# Redesigning a minibinder against arsenate reductase

The target is arsenate reductase from Lactobacillales.

Target sequence: MHQSALSSQSVKEMATMLSLYLSPGSSSCRRARKWLTDHHIDFVERDISKQTLNADDIKQLLRLSENGTEDLISTRCHSYRKLKVNFDNLTVSQLIDLMVKYPDLLRRPLIFNDEQLQVGFSEENIRSFLPRQTRREMLNDMLAHAEAVGMS

Starting minibinder: MPEDITLKDAKKLLARFFFDLKKHGPSFSSDSFSVFVRYRGYKSVRLFLRILRQNKRLFRRLIDYLLDDADVTPRELEFVLRLLREALRA

In silico complex, binder last:
């Protein structure tokens, strides 16, 4: 399916596909899923409590993050409190290892494509996936209508 | 402008930025970034940003280098990510 000859449009569609990393029992994860579904946005869902992230997965998220590891780490979870480690003294490599070993350290939901990442659910912030594409589509529709009406 | 700057050259510039960052502020803050740009790295930061704007592939390789480095601190990664956002904002 995805291995067929890649056109420019097919590559662009794959590049804009959203990933939704979540876990069951989180109201913010359910709200994120509902919002994306209600707005007809295609996404690939991953339950990170069952299909836990490896180091490469976490590095992908870090590449998209604004502030690095602090964007991904939950300070309210059981493992954060249990470990009693001064996270400020750890290297990025050590923090990645901890996030692999203790998946509850990861904040969720994680909503991302190859350009941007949103950590947690905020209806205001998640709209950033819509306005740019919607505005471009609206502009293209306006130009098409102008040509059909005979405006030149 | 140098369009053929290598990953090795980019790593060298980053090592300079990390040295200056550590010297000016072990606690990362937006003030540390501003001080770094103003005091030691203004010409170097502007050149680095220009190079990054012209070469997204080098940009991604640099982040991958940092993520594979066992000694990179969270503050060093945060600094580079913020610098890259400035480079892309143009």
């Amino acid at each position: 399916m995805h291995q067929s000859a890649l056109s420019s449009q097919s590559v662009k569609e794959m590049a804009t596909m959203l990933s939704l990393y979540l876990s069951p029992g989180s109201s913010s994860c359910r709200r994120a899923r509902k919002w994306l579904t209600d707005h007809h946005i295609d996404f690939v869902e991953r339950d990170i409590s069952k299909q836990t992230l490896n180091a490469d997965d976490i590095k992908q998220l870090l590449r998209l993050s604004e502030n690095g590891t602090e964007d991904l780490i939950s300070t309210r979870c059981h493992s954060y409190r249990k470990l009693k480690v001064n996270f400020d003294n750890l290297t990025v490599s050590q923090l990645i290892d901890l996030m692999v070993k203790y998946p509850d350290l990861l904040r969720r939901p994680l909503i991302f494509n190859d350009e941007q990442l949103q950590v947690g659910f905020s209806e205001e912030n998640i709209r950033s996936f819509l306005p740019r594409q919607t505005r471009r589509e609206m502009l293209n529709d306006m130009l098409a209508h102008a040509e059909a009406v005979g405006m030149s | 402008m140098p369009e053929d700057i290598t990953l090795k050259d980019a790593k060298k510039l980053l090592a300079r930025f990390f040295f200056d960052l550590k010297k000016h502020g072990p606690s990362f803050s937006s003030d540390s970034f501003s001080v770094f740009v103003r005091y030691r790295g203004y010409k170097s930061v502007r050149l680095f940003l220009r190079i990054l704007r012209q070469n997204k592939r080098l940009f991604r390789r640099l982040i991958d280098y940092l993520l594979d480095d066992a000694d990179v601190t969270p503050r060093e990664l945060e600094f580079v990510l913020r610098l890259l956002r400035e480079a892309l904002r143009a």

All structures here are computer models, and the effects on binding were predicted from them, not measured.

1. The first mutant combined L67Y and R85H. The binder's Leu67, on helix 4, rested against the target's Lys59, Leu62 and Arg63, and its Arg85, on helix 5, met target Glu66. Predicted binding was far weaker, and the starting design was kept. The mutant could not be placed reliably on the target. Tyrosine may have been too bulky or histidine too short, but the two effects could not be separated.

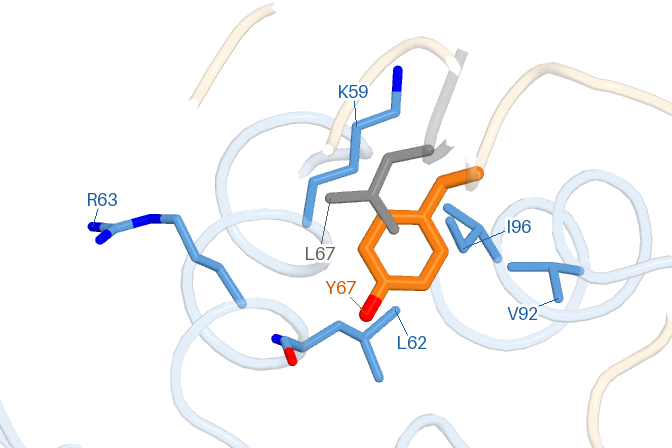
L67Y beside target Lys59, Leu62 and Arg63, with the old side chain in gray, the new one in orange and target residues in blue. Throughout, dashed lines are the polar contacts of just the one model drawn; the text goes by what most predictions agree on, which may be fewer bonds.

2. Next came D71E and V72I, in the loop between those helices, with L77F and E78K on helix 5. Asp71 grazed target Thr91, Val72 formed a backbone hydrogen bond with target Val92, and Leu77 leaned on that same valine. Glu78 lay against target Asn67, near the like charge of Glu70. The mutant scored above the start and became the best design so far. Phe77 reached target Leu62 and Gly68 as well as Val92, Ile72 added contact with Val92, and Lys78 formed a salt bridge with Glu70, while Glu71 changed little. Fuller hydrophobic packing and the removal of a repulsion probably both helped, though no substitution was tested alone.

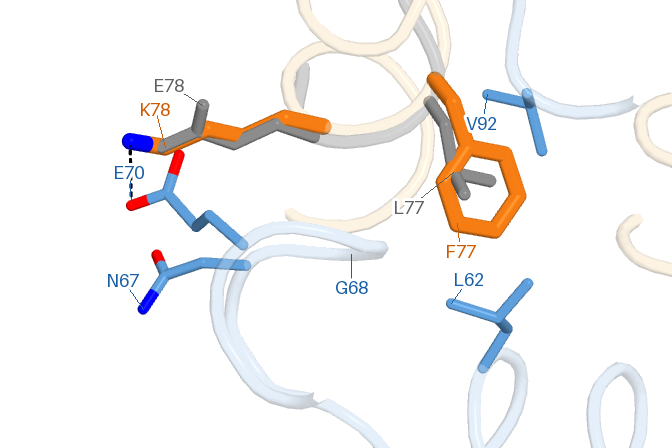
L77F and E78K with target Leu62, Asn67, Gly68, Glu70 and Val92.

3. V35A changed a helix 2 residue outside the interface, and P74A replaced a helix 5 proline that touched target Thr91 and Val92. The pair was predicted to be neutral and was not kept. Ala74 met target Asp88 and made a backbone hydrogen bond with Leu90, perhaps offsetting the contacts lost.

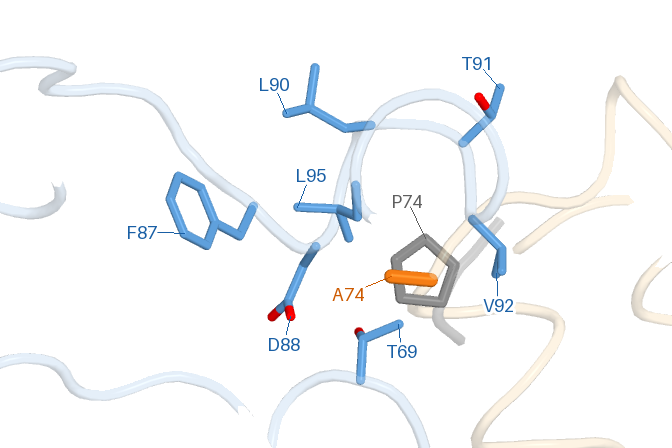
P74A among target Asp88, Leu90, Thr91 and Val92.

4. This mutant carried D64T, F77Y, L81F and R82L. Asp64 had a salt bridge with target Arg63, Phe77 covered target Leu62, Gly68 and Val92, Leu81 lightly brushed the surface nearby, and Arg82 hydrogen-bonded to target Asn67. The result was a large predicted loss. Thr64 offered Arg63 only a hydrogen bond, and Leu82 lost touch with the target. Tyr77 hydrogen-bonded to the backbone of target Leu62, and Phe81 met Arg63, but these additions apparently could not make up for the two charged side chains removed.

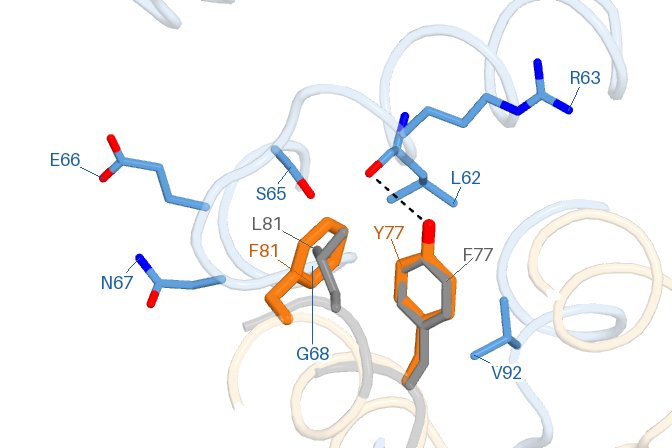
F77Y and L81F near target Leu62, Arg63, Gly68 and Val92.

5. D64G, A70V, I72L and R82N were tried together. Besides the links from Asp64 and Arg82 to target Arg63 and Asn67, these affected Ala70's hydrogen bond with the target at Thr91 and Ile72's hold on Val92. The mutant scored below the best design so far. The first three links disappeared, and Leu72 kept its backbone bond but lost its packing. Any of these losses could have contributed.

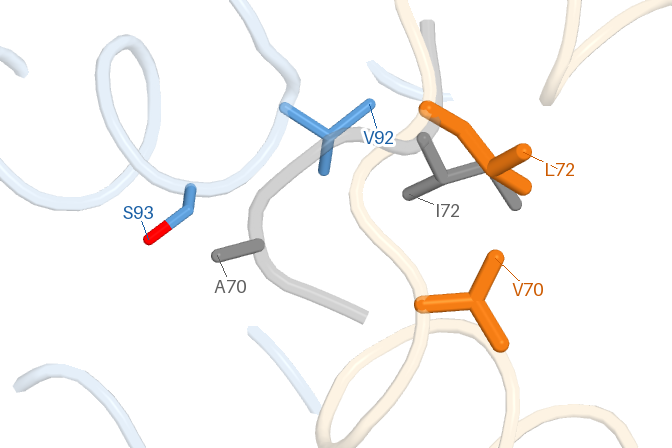
I72L and A70V beside target Val92 and Ser93.

6. The substitutions here were R60Q, L67F, I72S and R89T. Arg60 lay against target Arg63, Leu67 against target Lys59 and Leu62, and Ile72 against target Val92, while Arg89 only skimmed Glu66. Binding was predicted to be much weaker, and no dependable complex emerged. An aromatic ring may again have crowded position 67, and serine would offer Val92 little nonpolar surface.

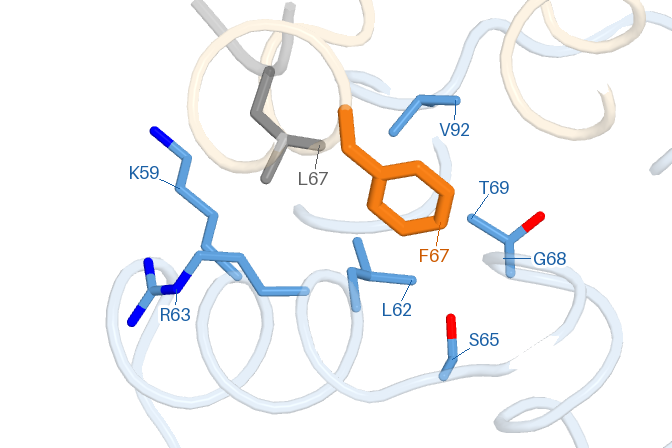
L67F, laid onto the earlier design's pose, with target Lys59, Leu62 and Arg63.

7. D64L, D68I, A70Q and L81I came next. On helix 4, Asp64 and Asp68 paired with target Arg63 and Lys59. Ala70 bonded to target Thr91, and Leu81 made only glancing contacts. The set was predicted to be deleterious. Leu64 rested on target Gln60 and Arg63, Ile68 and Gln70 made no lasting contact, and Ile81 remained peripheral. Stripping both acids from opposite a basic patch was the likeliest cost.

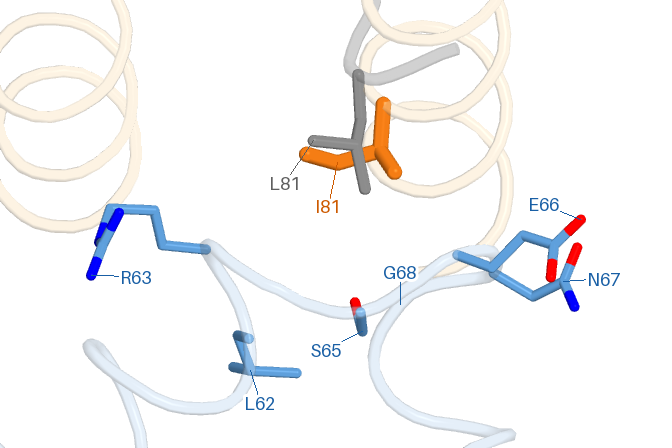
L81I facing the target stretch from Leu62 to Gly68.

8. D68Y and E71F put aromatic rings in place of the acid paired with target Lys59 and the acid grazing Thr91. They were predicted to weaken binding. Tyr68 spread over target Lys59, Ser93 and Ile96, while Phe71 gained nothing. Binder residues 70, 72 and 74 all lost contacts with target Thr91 or Val92, suggesting that the loop had been unsettled.

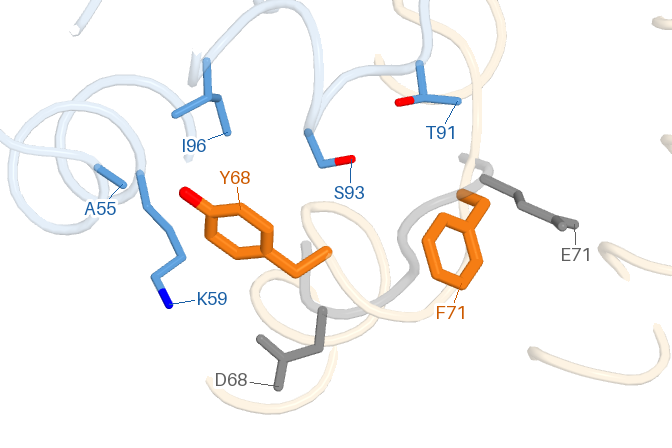
D68Y and E71F with target Lys59, Thr91, Ser93 and Ile96.

9. This mutant combined I63M, L67R, R85M and R89I. Ile63 touched target Arg63, and Leu67 touched target Lys59 and Leu62. Arg85 by now hydrogen-bonded to the target backbone from Arg63 to Ser65, while Arg89 was marginal. The mutant scored far below the best design so far, and its position on the target was uncertain. Arginine at 67 would bring positive charge to a basic patch, and methionine at 85 could not donate those hydrogen bonds.

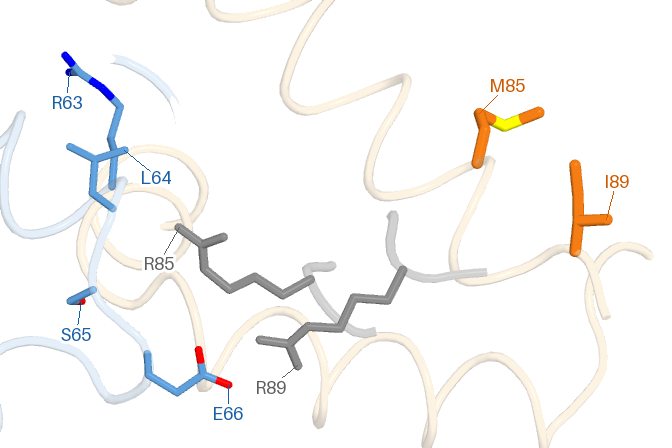
R85M and R89I, laid onto the earlier design's pose, near target Arg63, Leu64, Ser65 and Glu66.

10. A70F and K78Q replaced the alanine bonded to target Thr91 and the lysine paired with target Glu70. Predicted binding was weaker. Phe70 found no partner, and Gln78 hydrogen-bonded to target Asn67 but gave up the salt bridge. This was consistent with a preference for positive charge at 78, although A70F may have shared the cost.

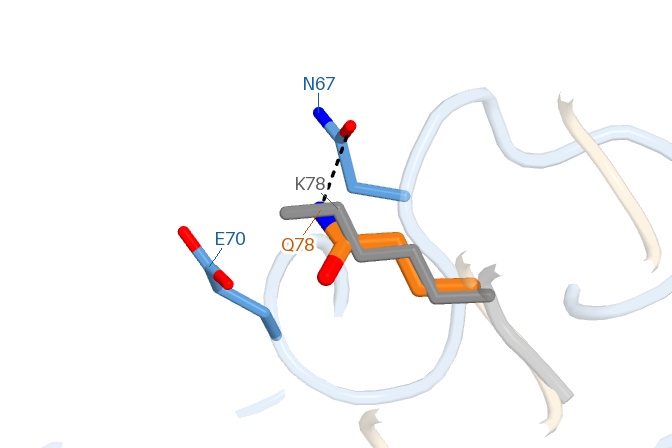
K78Q beside target Asn67 and Glu70.

11. R60Q and I63Q changed two helix 4 residues that both lay against target Arg63. The outcome was a predicted loss. Gln60 removed a like-charge pairing but also the contact itself, while Gln63 stayed in touch and added a hydrogen bond to the arginine's backbone. Covering that long side chain may have mattered more than relieving the repulsion.

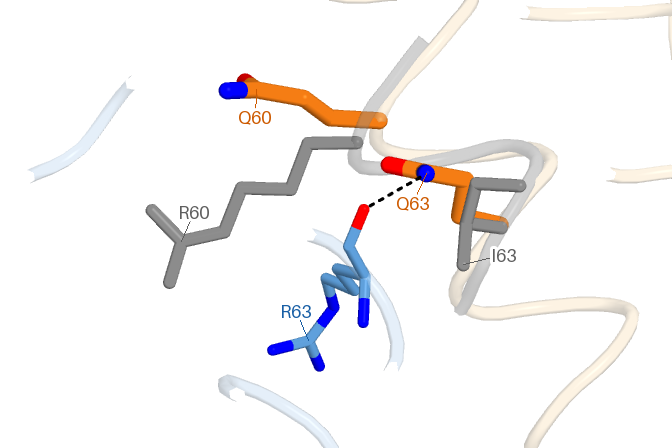
I63Q and R60Q around target Arg63.

12. D68S and R89Y altered the salt bridge partner of target Lys59 and an arginine at the fringe of target Glu66. The mutant scored about level with the best design so far and was not adopted. Neither new residue engaged the target, so the Lys59 salt bridge appeared dispensable, perhaps because exposed ion pairs compete with water.

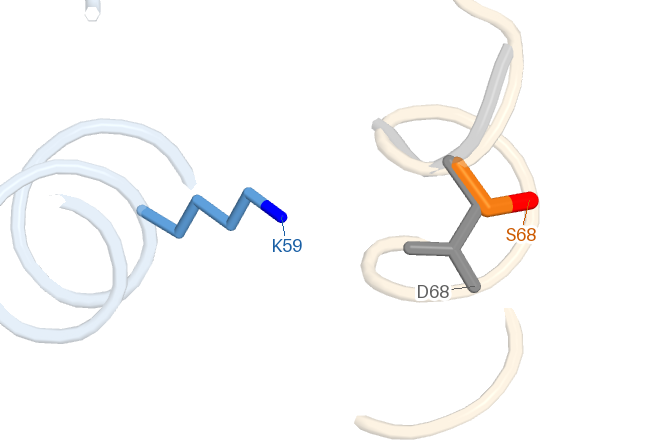
D68S opposite target Lys59.

13. F28Y, K56E, R60Q and L81M were combined. Phe28 and Lys56 lay outside the interface, Arg60 met target Arg63, and Leu81 skimmed the target from Leu62 to Gly68. Together they were predicted to be deleterious. Gln60 and Met81 only grazed Arg63, and contacts with target Thr91 and Val92 thinned. The local changes did not explain that more distant effect.

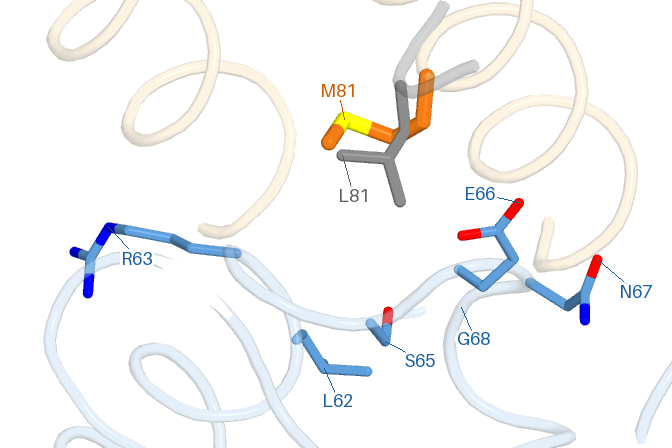
L81M alongside the target stretch from Leu62 to Gly68.

14. F77W and R85Q changed the ring lying on target Leu62, Gly68 and Val92 and the arginine bonded to the target backbone. A large loss was predicted, with no trustworthy binding arrangement. Tryptophan may have overfilled the site, or glutamine may have been unable to reproduce arginine's reach and hydrogen bonds.

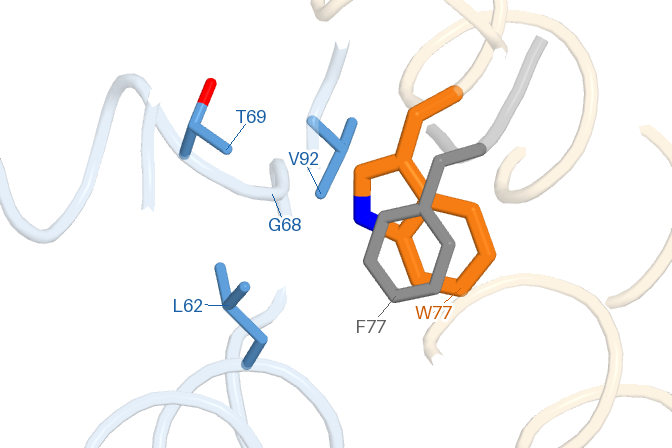
F77W with target Leu62, Gly68, Thr69 and Val92.

15. A70L and I72P both fell in the loop, where Ala70 bonded to target Thr91 and Ile72 held target Val92. The pair was predicted to strengthen binding, and the mutant became the best design so far. Leu70 made no lasting contact, but binder Glu71 now hydrogen-bonded to Thr91. Pro72 kept both the packing and the backbone bond with Val92, and binder Leu67 shifted from target Leu62 to Val92. Proline may have stiffened the loop in a suitable shape, though its effect was not isolated. Losing Ala70's bond was evidently tolerable, so that loss alone was unlikely to explain the earlier results at this position.

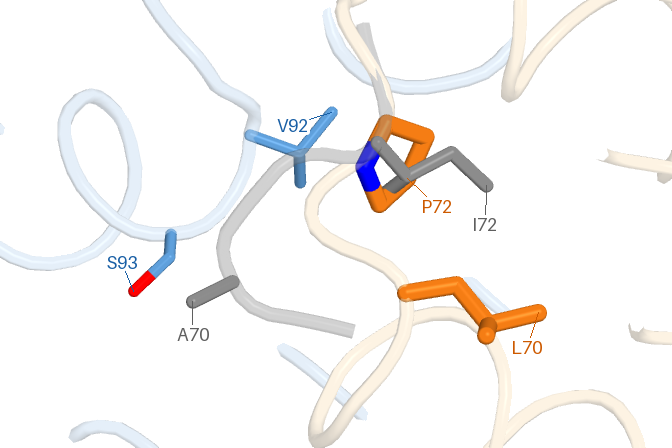
I72P and A70L beside target Val92 and Ser93.

16. I63F and D64R replaced two partners of target Arg63, one nonpolar and one salt-bridged. Predicted binding was weaker than for mutant 15. Phe63 added contact with target Leu62, and Arg64 turned to pair with target Asp56. However, the Arg63 salt bridge was gone, as were the links from binder Glu71 to target Thr91 and from binder Arg82 to target Glu66 and Asn67. The new contacts apparently did not repay these losses.

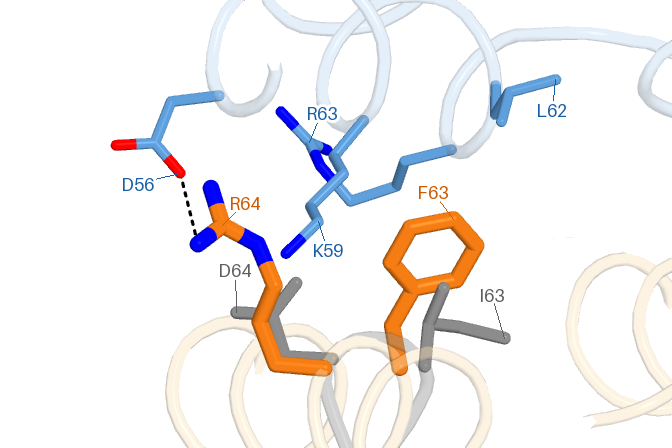
I63F and D64R with target Asp56, Lys59, Leu62 and Arg63.

Mutant 15 was the best design overall, with a confidently modelled interface and predicted binding far stronger than at the start. Relative to the starting design, it carried A70L, D71E, V72P, L77F and E78K.

Final minibinder: MPEDITLKDAKKLLARFFFDLKKHGPSFSSDSFSVFVRYRGYKSVRLFLRILRQNKRLFRRLIDYLLDDLEPTPREFKFVLRLLREALRA

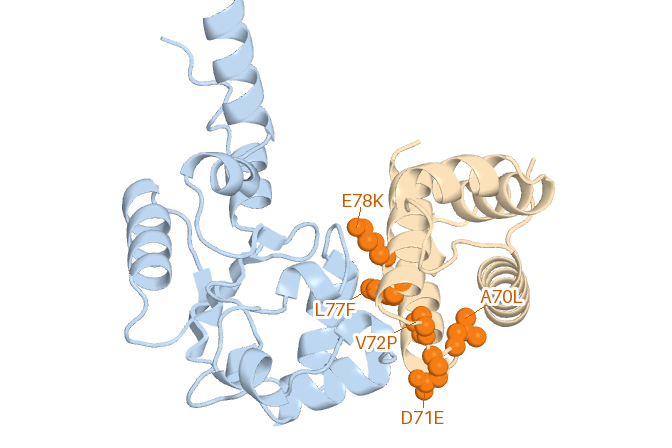
The final complex, with the target in pale blue, the binder in pale orange and the side chains that differ from the start as orange spheres.

The predictions favored a nonpolar core around target Val92 and Leu62, built from leucine at binder position 67, proline at 72 and phenylalanine at 77, with a backbone hydrogen bond from 72 to Val92. Around it they favored matched charges: Asp64 opposite target Arg63, and Lys78 and Arg82 facing target Glu70, Glu66 and Asn67. The binder's Arg60 and Ile63 covered target Arg63, and its Glu71 bonded to Thr91. Binder positions 68, 74 and 89 looked more forgiving.

The predictions argued against aromatic or basic residues at 67, rings larger than phenylalanine at 77, and removing the acid at 64. Every mutant that replaced Leu81 or Arg85 also scored lower, although neither was a main contact in the final model. Because substitutions always came in groups, these preferences remain inferences.